The target is a cupin type-1 domain-containing protein from the Parcubacteria group. Its binding site consists of a strand near the N-terminus, a largely hydrophobic surface formed by further strands, and a loop near the C-terminus.

Target sequence: MNQKASFFVVRKADIAKTLNTKPTDGKKLLEPLKSIAAAQALPFNVLEDKNVSNDAEVHTHESDLWFCLEGSVLFVCGGEMVAPWYGKKADGTENPNELKAKTIKGRKKTVLKPGDWLWIPAGVPHSHSAKGTARLIIVKIPCVYYAGGAVF

We start from this 94-residue minibinder: GLSEEEREEIREEGLRLFREQVERFLSPEKVEQVRRAAERGPPLVGITEDGRMVFVVFPPSPDDPDPDPLNDLVIFIYDRRKNESTLILIDLDR

Backbone model:
Amino acid sequence: MNQKASFFVVRKADIAKTLNTKPTDGKKLLEPLKSIAAAQALPFNVLEDKNVSNDAEVHTHESDLWFCLEGSVLFVCGGEMVAPWYGKKADGTENPNELKAKTIKGRKKTVLKPGDWLWIPAGVPHSHSAKGTARLIIVKIPCVYYAGGAVF
Amino acid sequence: GLSEEEREEIREEGLRLFREQVERFLSPEKVEQVRRAAERGPPLVGITEDGRMVFVVFPPSPDDPDPDPLNDLVIFIYDRRKNESTLILIDLDR
């Protein structure tokens, strides 16, 4: 059977429309990219944090790749979650592969500024917070990761 | 899950397909941008329990300038079971 290859480009115009959204307090995935990503099954979104300290999360089958577009975001990574609970699936039922907690013990802090990348492997507890408005690309990669060798 | 041998087979075939498809779908200028970005640091390669390879190339840091830098995030997905691959460019040029 012949190999099937697909090619897709996310245009800067779609990102620019998304970034023109007026900021609101809290954490949210921004439109119109949120709907485009859902319709095209894209593994990424633009996330806004504004004046928010989000709960800690662990994804057992998903790694997160973050890229800061605007503002500054404090990430807390590693350590152990305290008194965790299960997150929910899109249909509202519990997701045993998603843990949440208010607190992480024994963790590292890092601040992402525009242009910074952060990779969070599956299984690593993390949280993110912002005092002002911050916007980031989040790429969700549902896999078990390891560093590869040379590409070319 | 997959054996180490199976993961290595998937990685080798996926990277071969990545090189092929970058040259197929991208302009020569973009191919060179991707190549230089990939050479500056190890790319992230992961293989899921169901045999999908995911591979990411980052644009270069502003602190390590390139005169013609890649300004896209590149994501490549190879699914061995379906014999399918997808090359995704995310245009970050602000």

Every structure and every effect on binding described here comes from computation, not experiment. Each mutant carries one replacement and is compared with the template, meaning the best design so far.

## F58P

Should we worry that F58P might wreck binding? No, it is predicted to enhance it. The binder's Phe58 sits in a loop and rests against the target's Leu65 and Trp117, whereas Pro58 makes no steady contact. The contacts do not explain the gain, though proline may stiffen the loop in a useful shape. This mutant becomes the template.

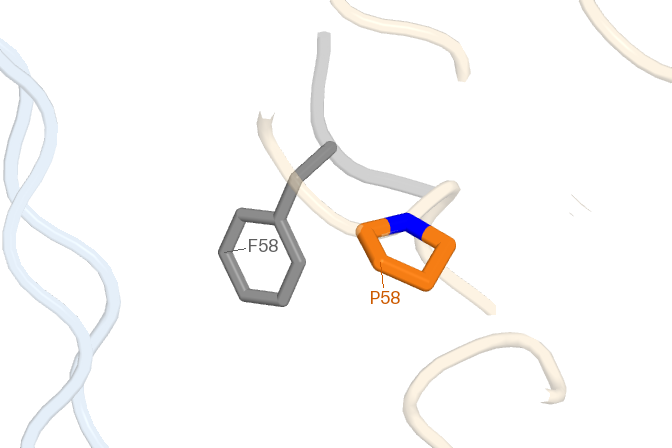
F58P is shown with the old binder laid onto the new pose and no target residue near enough to draw; close-ups show old side chains in gray, new ones in orange and target residues in blue. Here and below, any dashes link polar atoms that lie close in one sampled model; the text follows the consensus of the predictions, so the two can differ.

## G46E

Could G46E cost the binder some of its grip? Yes, the modelled grip loosens. Gly46, in the binder's first strand, only grazes the target's Ile141 and Pro142. Glu46 meets the target's Trp119, and the pose shifts. A charged side chain probably fits poorly into this close, hydrophobic space, so we keep glycine.

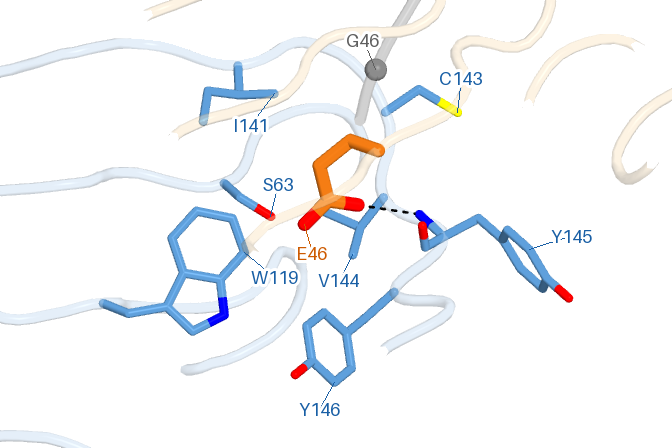
G46E is shown with the target's Trp119, Ile141 and Cys143 through Tyr146.

## D93W

Would D93W compromise the binder's hold? Yes, it is expected to. Asp93, in the binder's terminal loop, forms a salt bridge with the target's Lys12. Tryptophan gives that up to lie against the target's Phe67, and the aromatic contact apparently does not make up for the change. Aspartate stays.

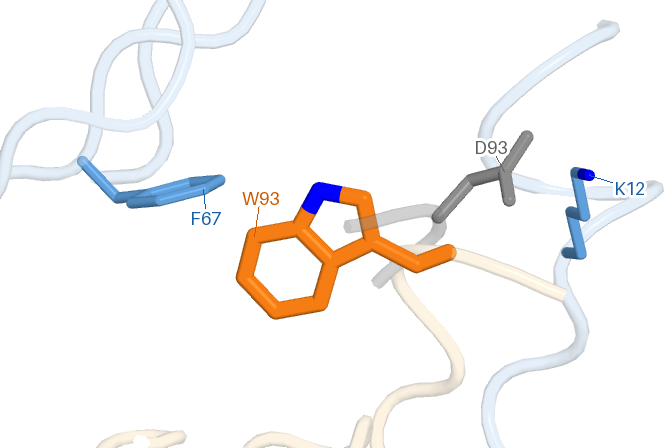
D93W is shown with the target's Lys12 and Phe67.

## I88P

Does I88P improve recognition of the target? No, predicted recognition becomes far worse. The binder's Ile88 nestles against the target's Phe8 and Leu42, and belongs to the fourth strand, which pairs with the target's N-terminal strand. The mutant has no reliable pose, so we cannot read its contacts. Proline lacks an amide hydrogen and restricts the backbone, which probably disrupts the strand. We keep isoleucine.

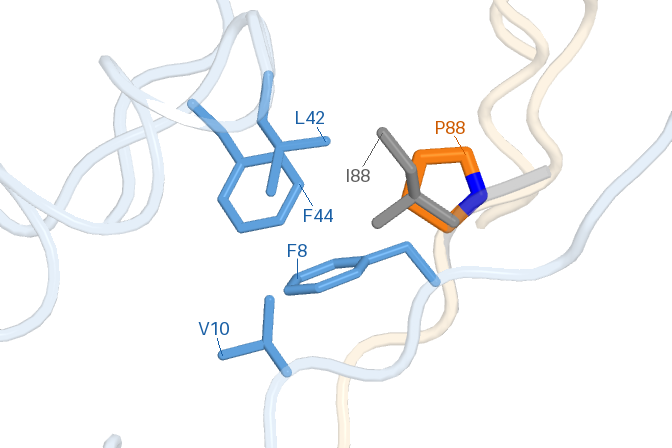
I88P is shown with the target's Phe8, Val10, Leu42 and Phe44.

## I75V

Would the I75V mutant bind any differently from the template? Yes, it is predicted to bind more weakly. From the binder's third strand, Ile75 reaches the target's Pro43, Phe44 and Val139. Valine, one carbon smaller, merely brushes Pro43. Although the binder's Ile88 picks up the target's Phe44, the patch seems underfilled, and Ile75 stays.

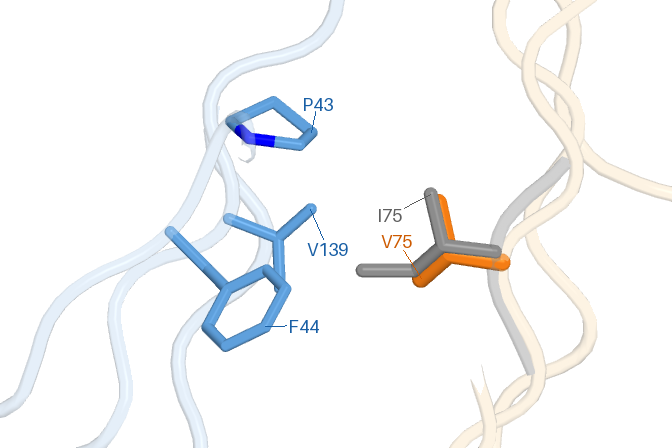
I75V is shown with the target's Pro43, Phe44 and Val139.

## L92M

Is there reason to fear that L92M spoils binding? No, it seems to leave predicted binding alone. The binder's loop residue Leu92 lies against the target's Phe67 and Trp117. Methionine keeps both partners and adds the target's Ile137. Either hydrophobic side chain appears adequate, so the template retains leucine.

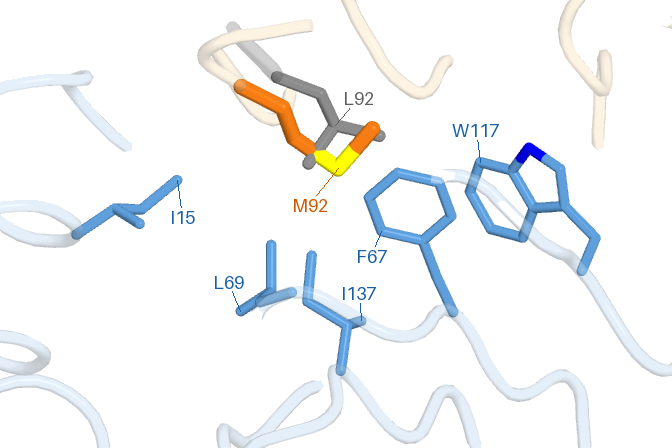
L92M is shown with the target's Ile15, Phe67, Leu69, Trp117 and Ile137.

## L44R

Could L44R loosen the binder's grip? No, the computed grip stays about as before. Leu44, in the binder's first strand, touches the target's Trp119 and Ile141. Arginine keeps only Trp119, and the binder's Asp93 loses its salt bridge. New contacts from the binder's first helix to the target's Gln3, Tyr145 and Val151 may offset these losses. The template is unchanged.

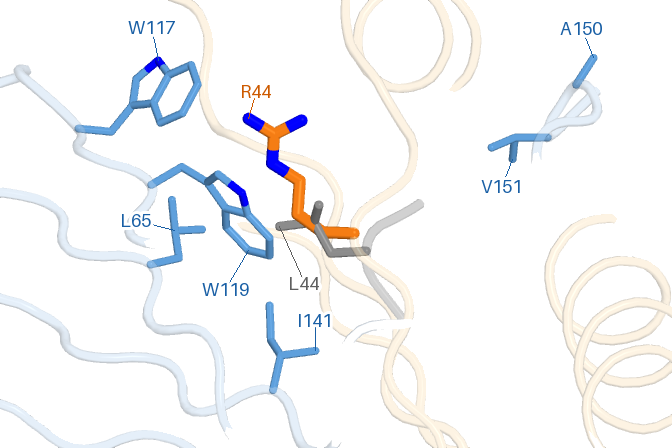
L44R is shown with target residues including Leu65, Trp117, Trp119 and Ile141.

## D91E

Is D91E likely to compromise the hold on the target? No, the hold is predicted to tighten. The binder's loop residue Asp91 already shares a backbone hydrogen bond with the target's Val10 and touches its Arg11 and Lys12. Glutamate preserves all this, while adding contact with the target's Val9, a salt bridge to its Arg11 and a hydrogen bond to its Lys12 backbone. The extra methylene probably brings the carboxylate within reach of these partners.

Elsewhere, the binder's Ile47 gains a backbone hydrogen bond with the target's Val144, and the binder's Pro60 meets the target's Trp117. The template now carries F58P/D91E.

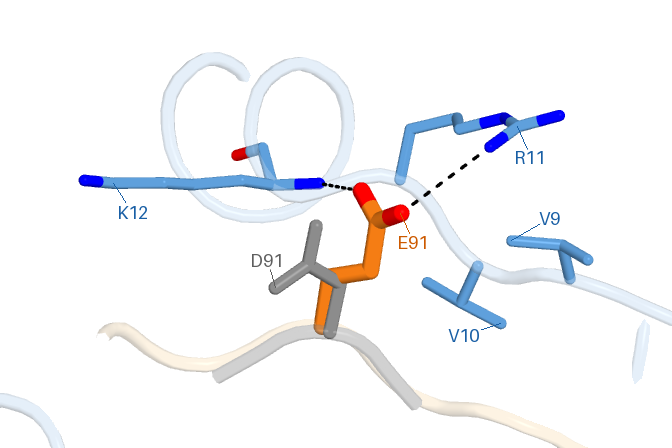
D91E is shown with the target's Val9, Val10, Arg11 and Lys12.

## E91W

Does E91W confer better recognition? No, modelled recognition worsens. The binder's Trp91 retains the packing and the backbone bond to the target's Val10, but loses the salt bridge and the hydrogen bond to the target's Lys12. The binder's Ile47 also loses its bond to the target's Val144. Together, the three residues tried here suggest that both charge and reach matter. Glutamate stays.

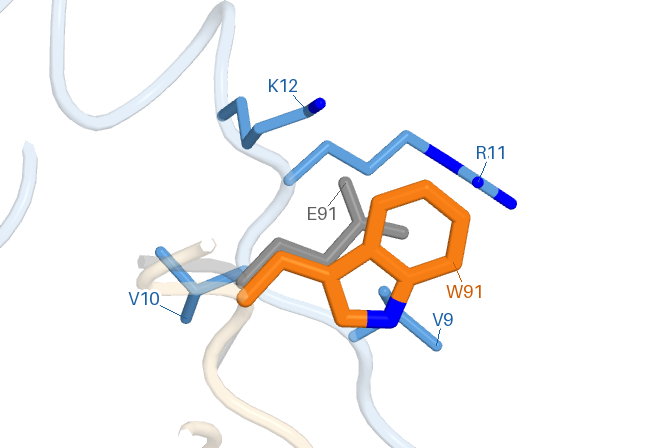
E91W is shown with the target's Val9 through Lys12.

## E4F

Would E4F make any difference to binding? Essentially none is predicted. Glu4, early in the binder's first helix, only skims the target's Tyr146, and phenylalanine finds no lasting partner. The position seems too peripheral to matter much, and we leave it as it is.

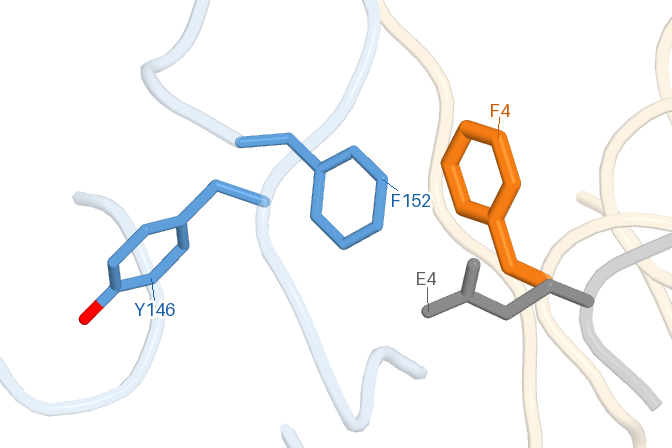
E4F is shown with the target's Tyr146 and Phe152.

## L26Y

Should we be concerned that L26Y might harm binding? Yes, binding is predicted to worsen. Leu26, in the loop after the binder's first helix, leans on the target's Phe7. Tyrosine loses that contact, and the pose shifts. Its larger, rigid ring probably cannot settle where leucine does, so leucine remains.

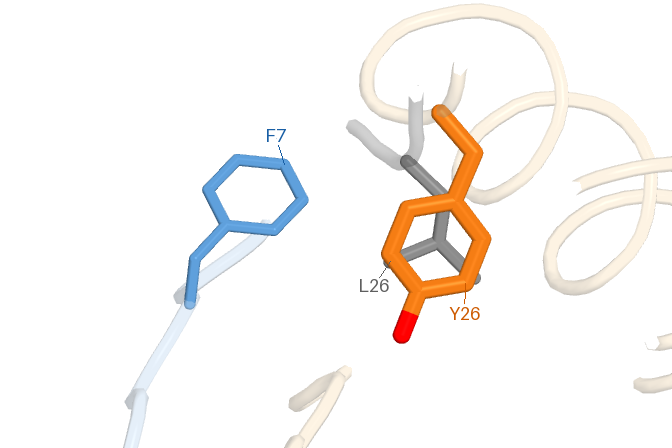
L26Y is shown with the target's Phe7.

## L73P

Could L73P cost the binder some grip? Yes, the grip is expected to loosen. Leu73, in the binder's third strand, contacts the target's Trp117 and Val139, while proline reaches only Trp117. The binder's Leu92 also loses touch with that tryptophan. Shorter reach and a strained strand may both contribute, and we keep leucine.

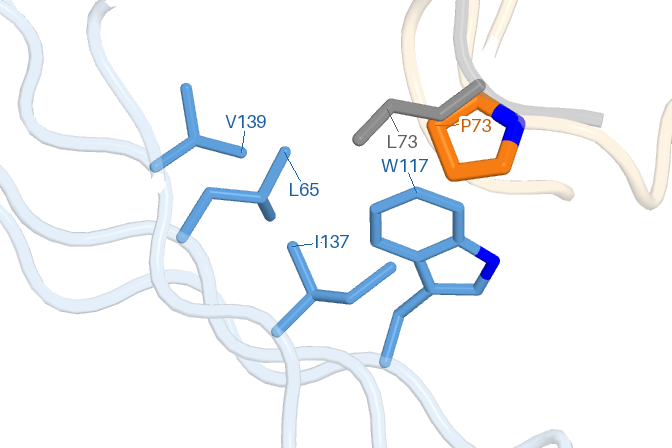
L73P is shown with the target's Leu65, Trp117, Ile137 and Val139.

## P59L

Would P59L weaken the binder's hold? Yes, the computed hold weakens. The binder's loop residue Pro59 rests on the target's Trp117, whereas leucine has no stable contact. The binder's Pro58 takes up Trp117 instead, but its Ile47 loses backbone bonds to the target's Pro142 and Val144. Proline may both suit the aromatic face and set the loop's shape. It stays in the template.

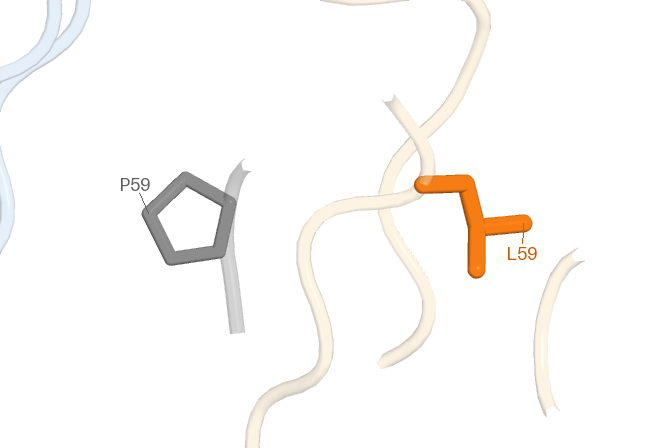
P59L is shown with the old binder laid onto the new pose and no target residue near enough to draw.

## L73K

Does L73K help the binder recognize its target? No, predicted recognition is far worse. In the binder's third strand, lysine trades leucine's contacts with the target's Trp117 and Val139 for contact with its Phe67. Placing a charge in such nonpolar surroundings is probably costly. Taken with the proline result, this suggests a need for a hydrophobic residue that suits a strand, and leucine stays.

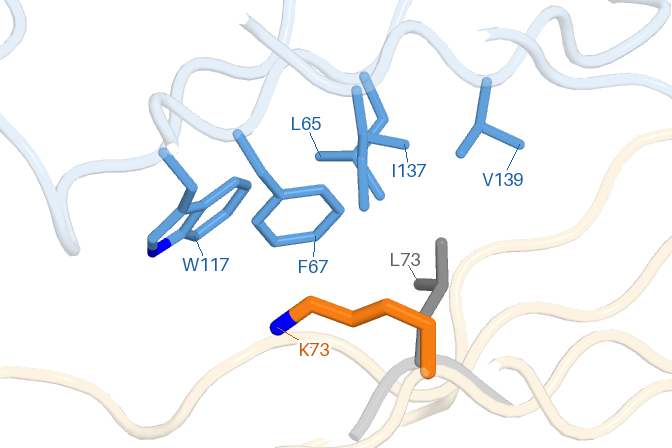
L73K is shown with the target's Leu65, Phe67, Trp117, Ile137 and Val139.

## R52A

Would the R52A mutant bind differently from the template? Yes, more weakly, according to the prediction. Arg52, in the binder's second strand, donates a hydrogen bond to the backbone of the target's Ala41. Alanine cannot do so, the pose shifts, and the binder's Leu44 and Ile47 lose contacts. Arginine may help fix the binder's orientation, and we retain it.

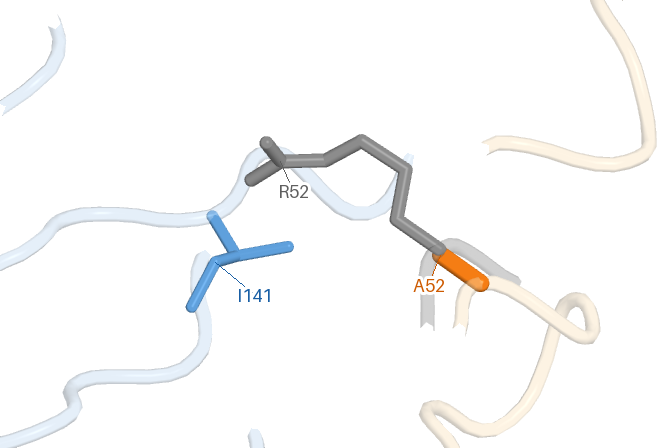
R52A is shown with the target's Ile141, the old binder laid onto the new pose.

## E49Y

Need we worry that E49Y might damage binding? No, predicted binding is about the same. The binder's loop residue Glu49 scarcely reaches the target's His61. Tyrosine settles against the target's Val144, but the binder's Ile47 stops packing there, so gains and losses may cancel. The replacement is not carried forward.

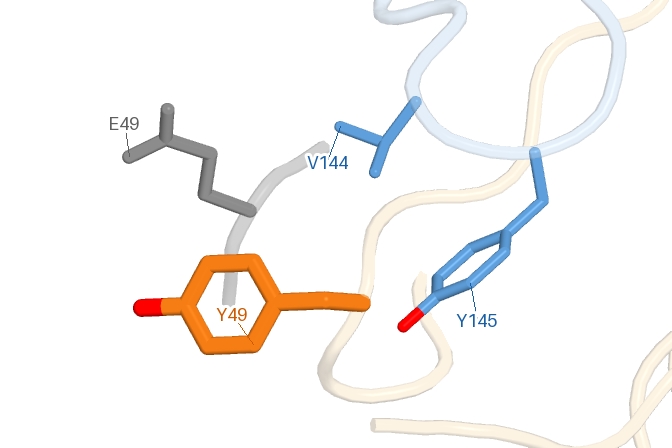
E49Y is shown with the target's Val144 and Tyr145, the old binder laid onto the new pose.

## What the target wants

The best design of the series is F58P/D91E, which is predicted to bind far better than the start.

Its sequence is: GLSEEEREEIREEGLRLFREQVERFLSPEKVEQVRRAAERGPPLVGITEDGRMVFVVPPPSPDDPDPDPLNDLVIFIYDRRKNESTLILIELDR

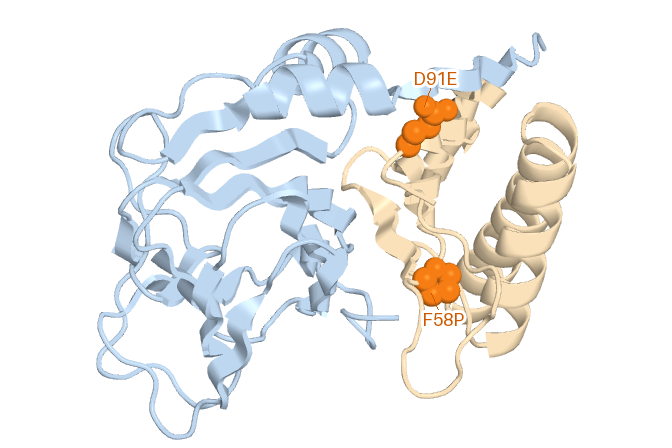
The whole final complex shows the target in pale blue and the binder in pale orange, with the F58P/D91E side chains as orange spheres.

The predictions favor a binder that pairs its backbone with the target's. Alternate binder residues from Asn83 to Glu91 bond to the target's Lys4, Ser6, Phe8 and Val10, while the binder's Ile47 bonds to the target's Pro142 and Val144.

They also favor well-fitted hydrophobic side chains. The binder's Leu73, Leu92 and Pro59 gather on the target's Trp117, the binder's Ile75 and Ile88 cover the patch around the target's Phe44, and the binder's Leu26 meets the target's Phe7. Proline is preferred to phenylalanine at binder position 58, perhaps for loop shape. Among polar residues, the favored choices are glutamate at binder position 91 for the target's Arg11, aspartate at 93 for its Lys12, and arginine at 52 for its Ala41 backbone.

In the binder, the predictions argue most strongly against proline at 88 and lysine at 73. They also disfavor proline at 73, valine at 75, glutamate at 46, leucine at 59, alanine at 52, and the large aromatics tried at 26, 91 and 93. Binder positions 4, 44, 49 and 92 tolerate the replacements tried, with no clear predicted gain.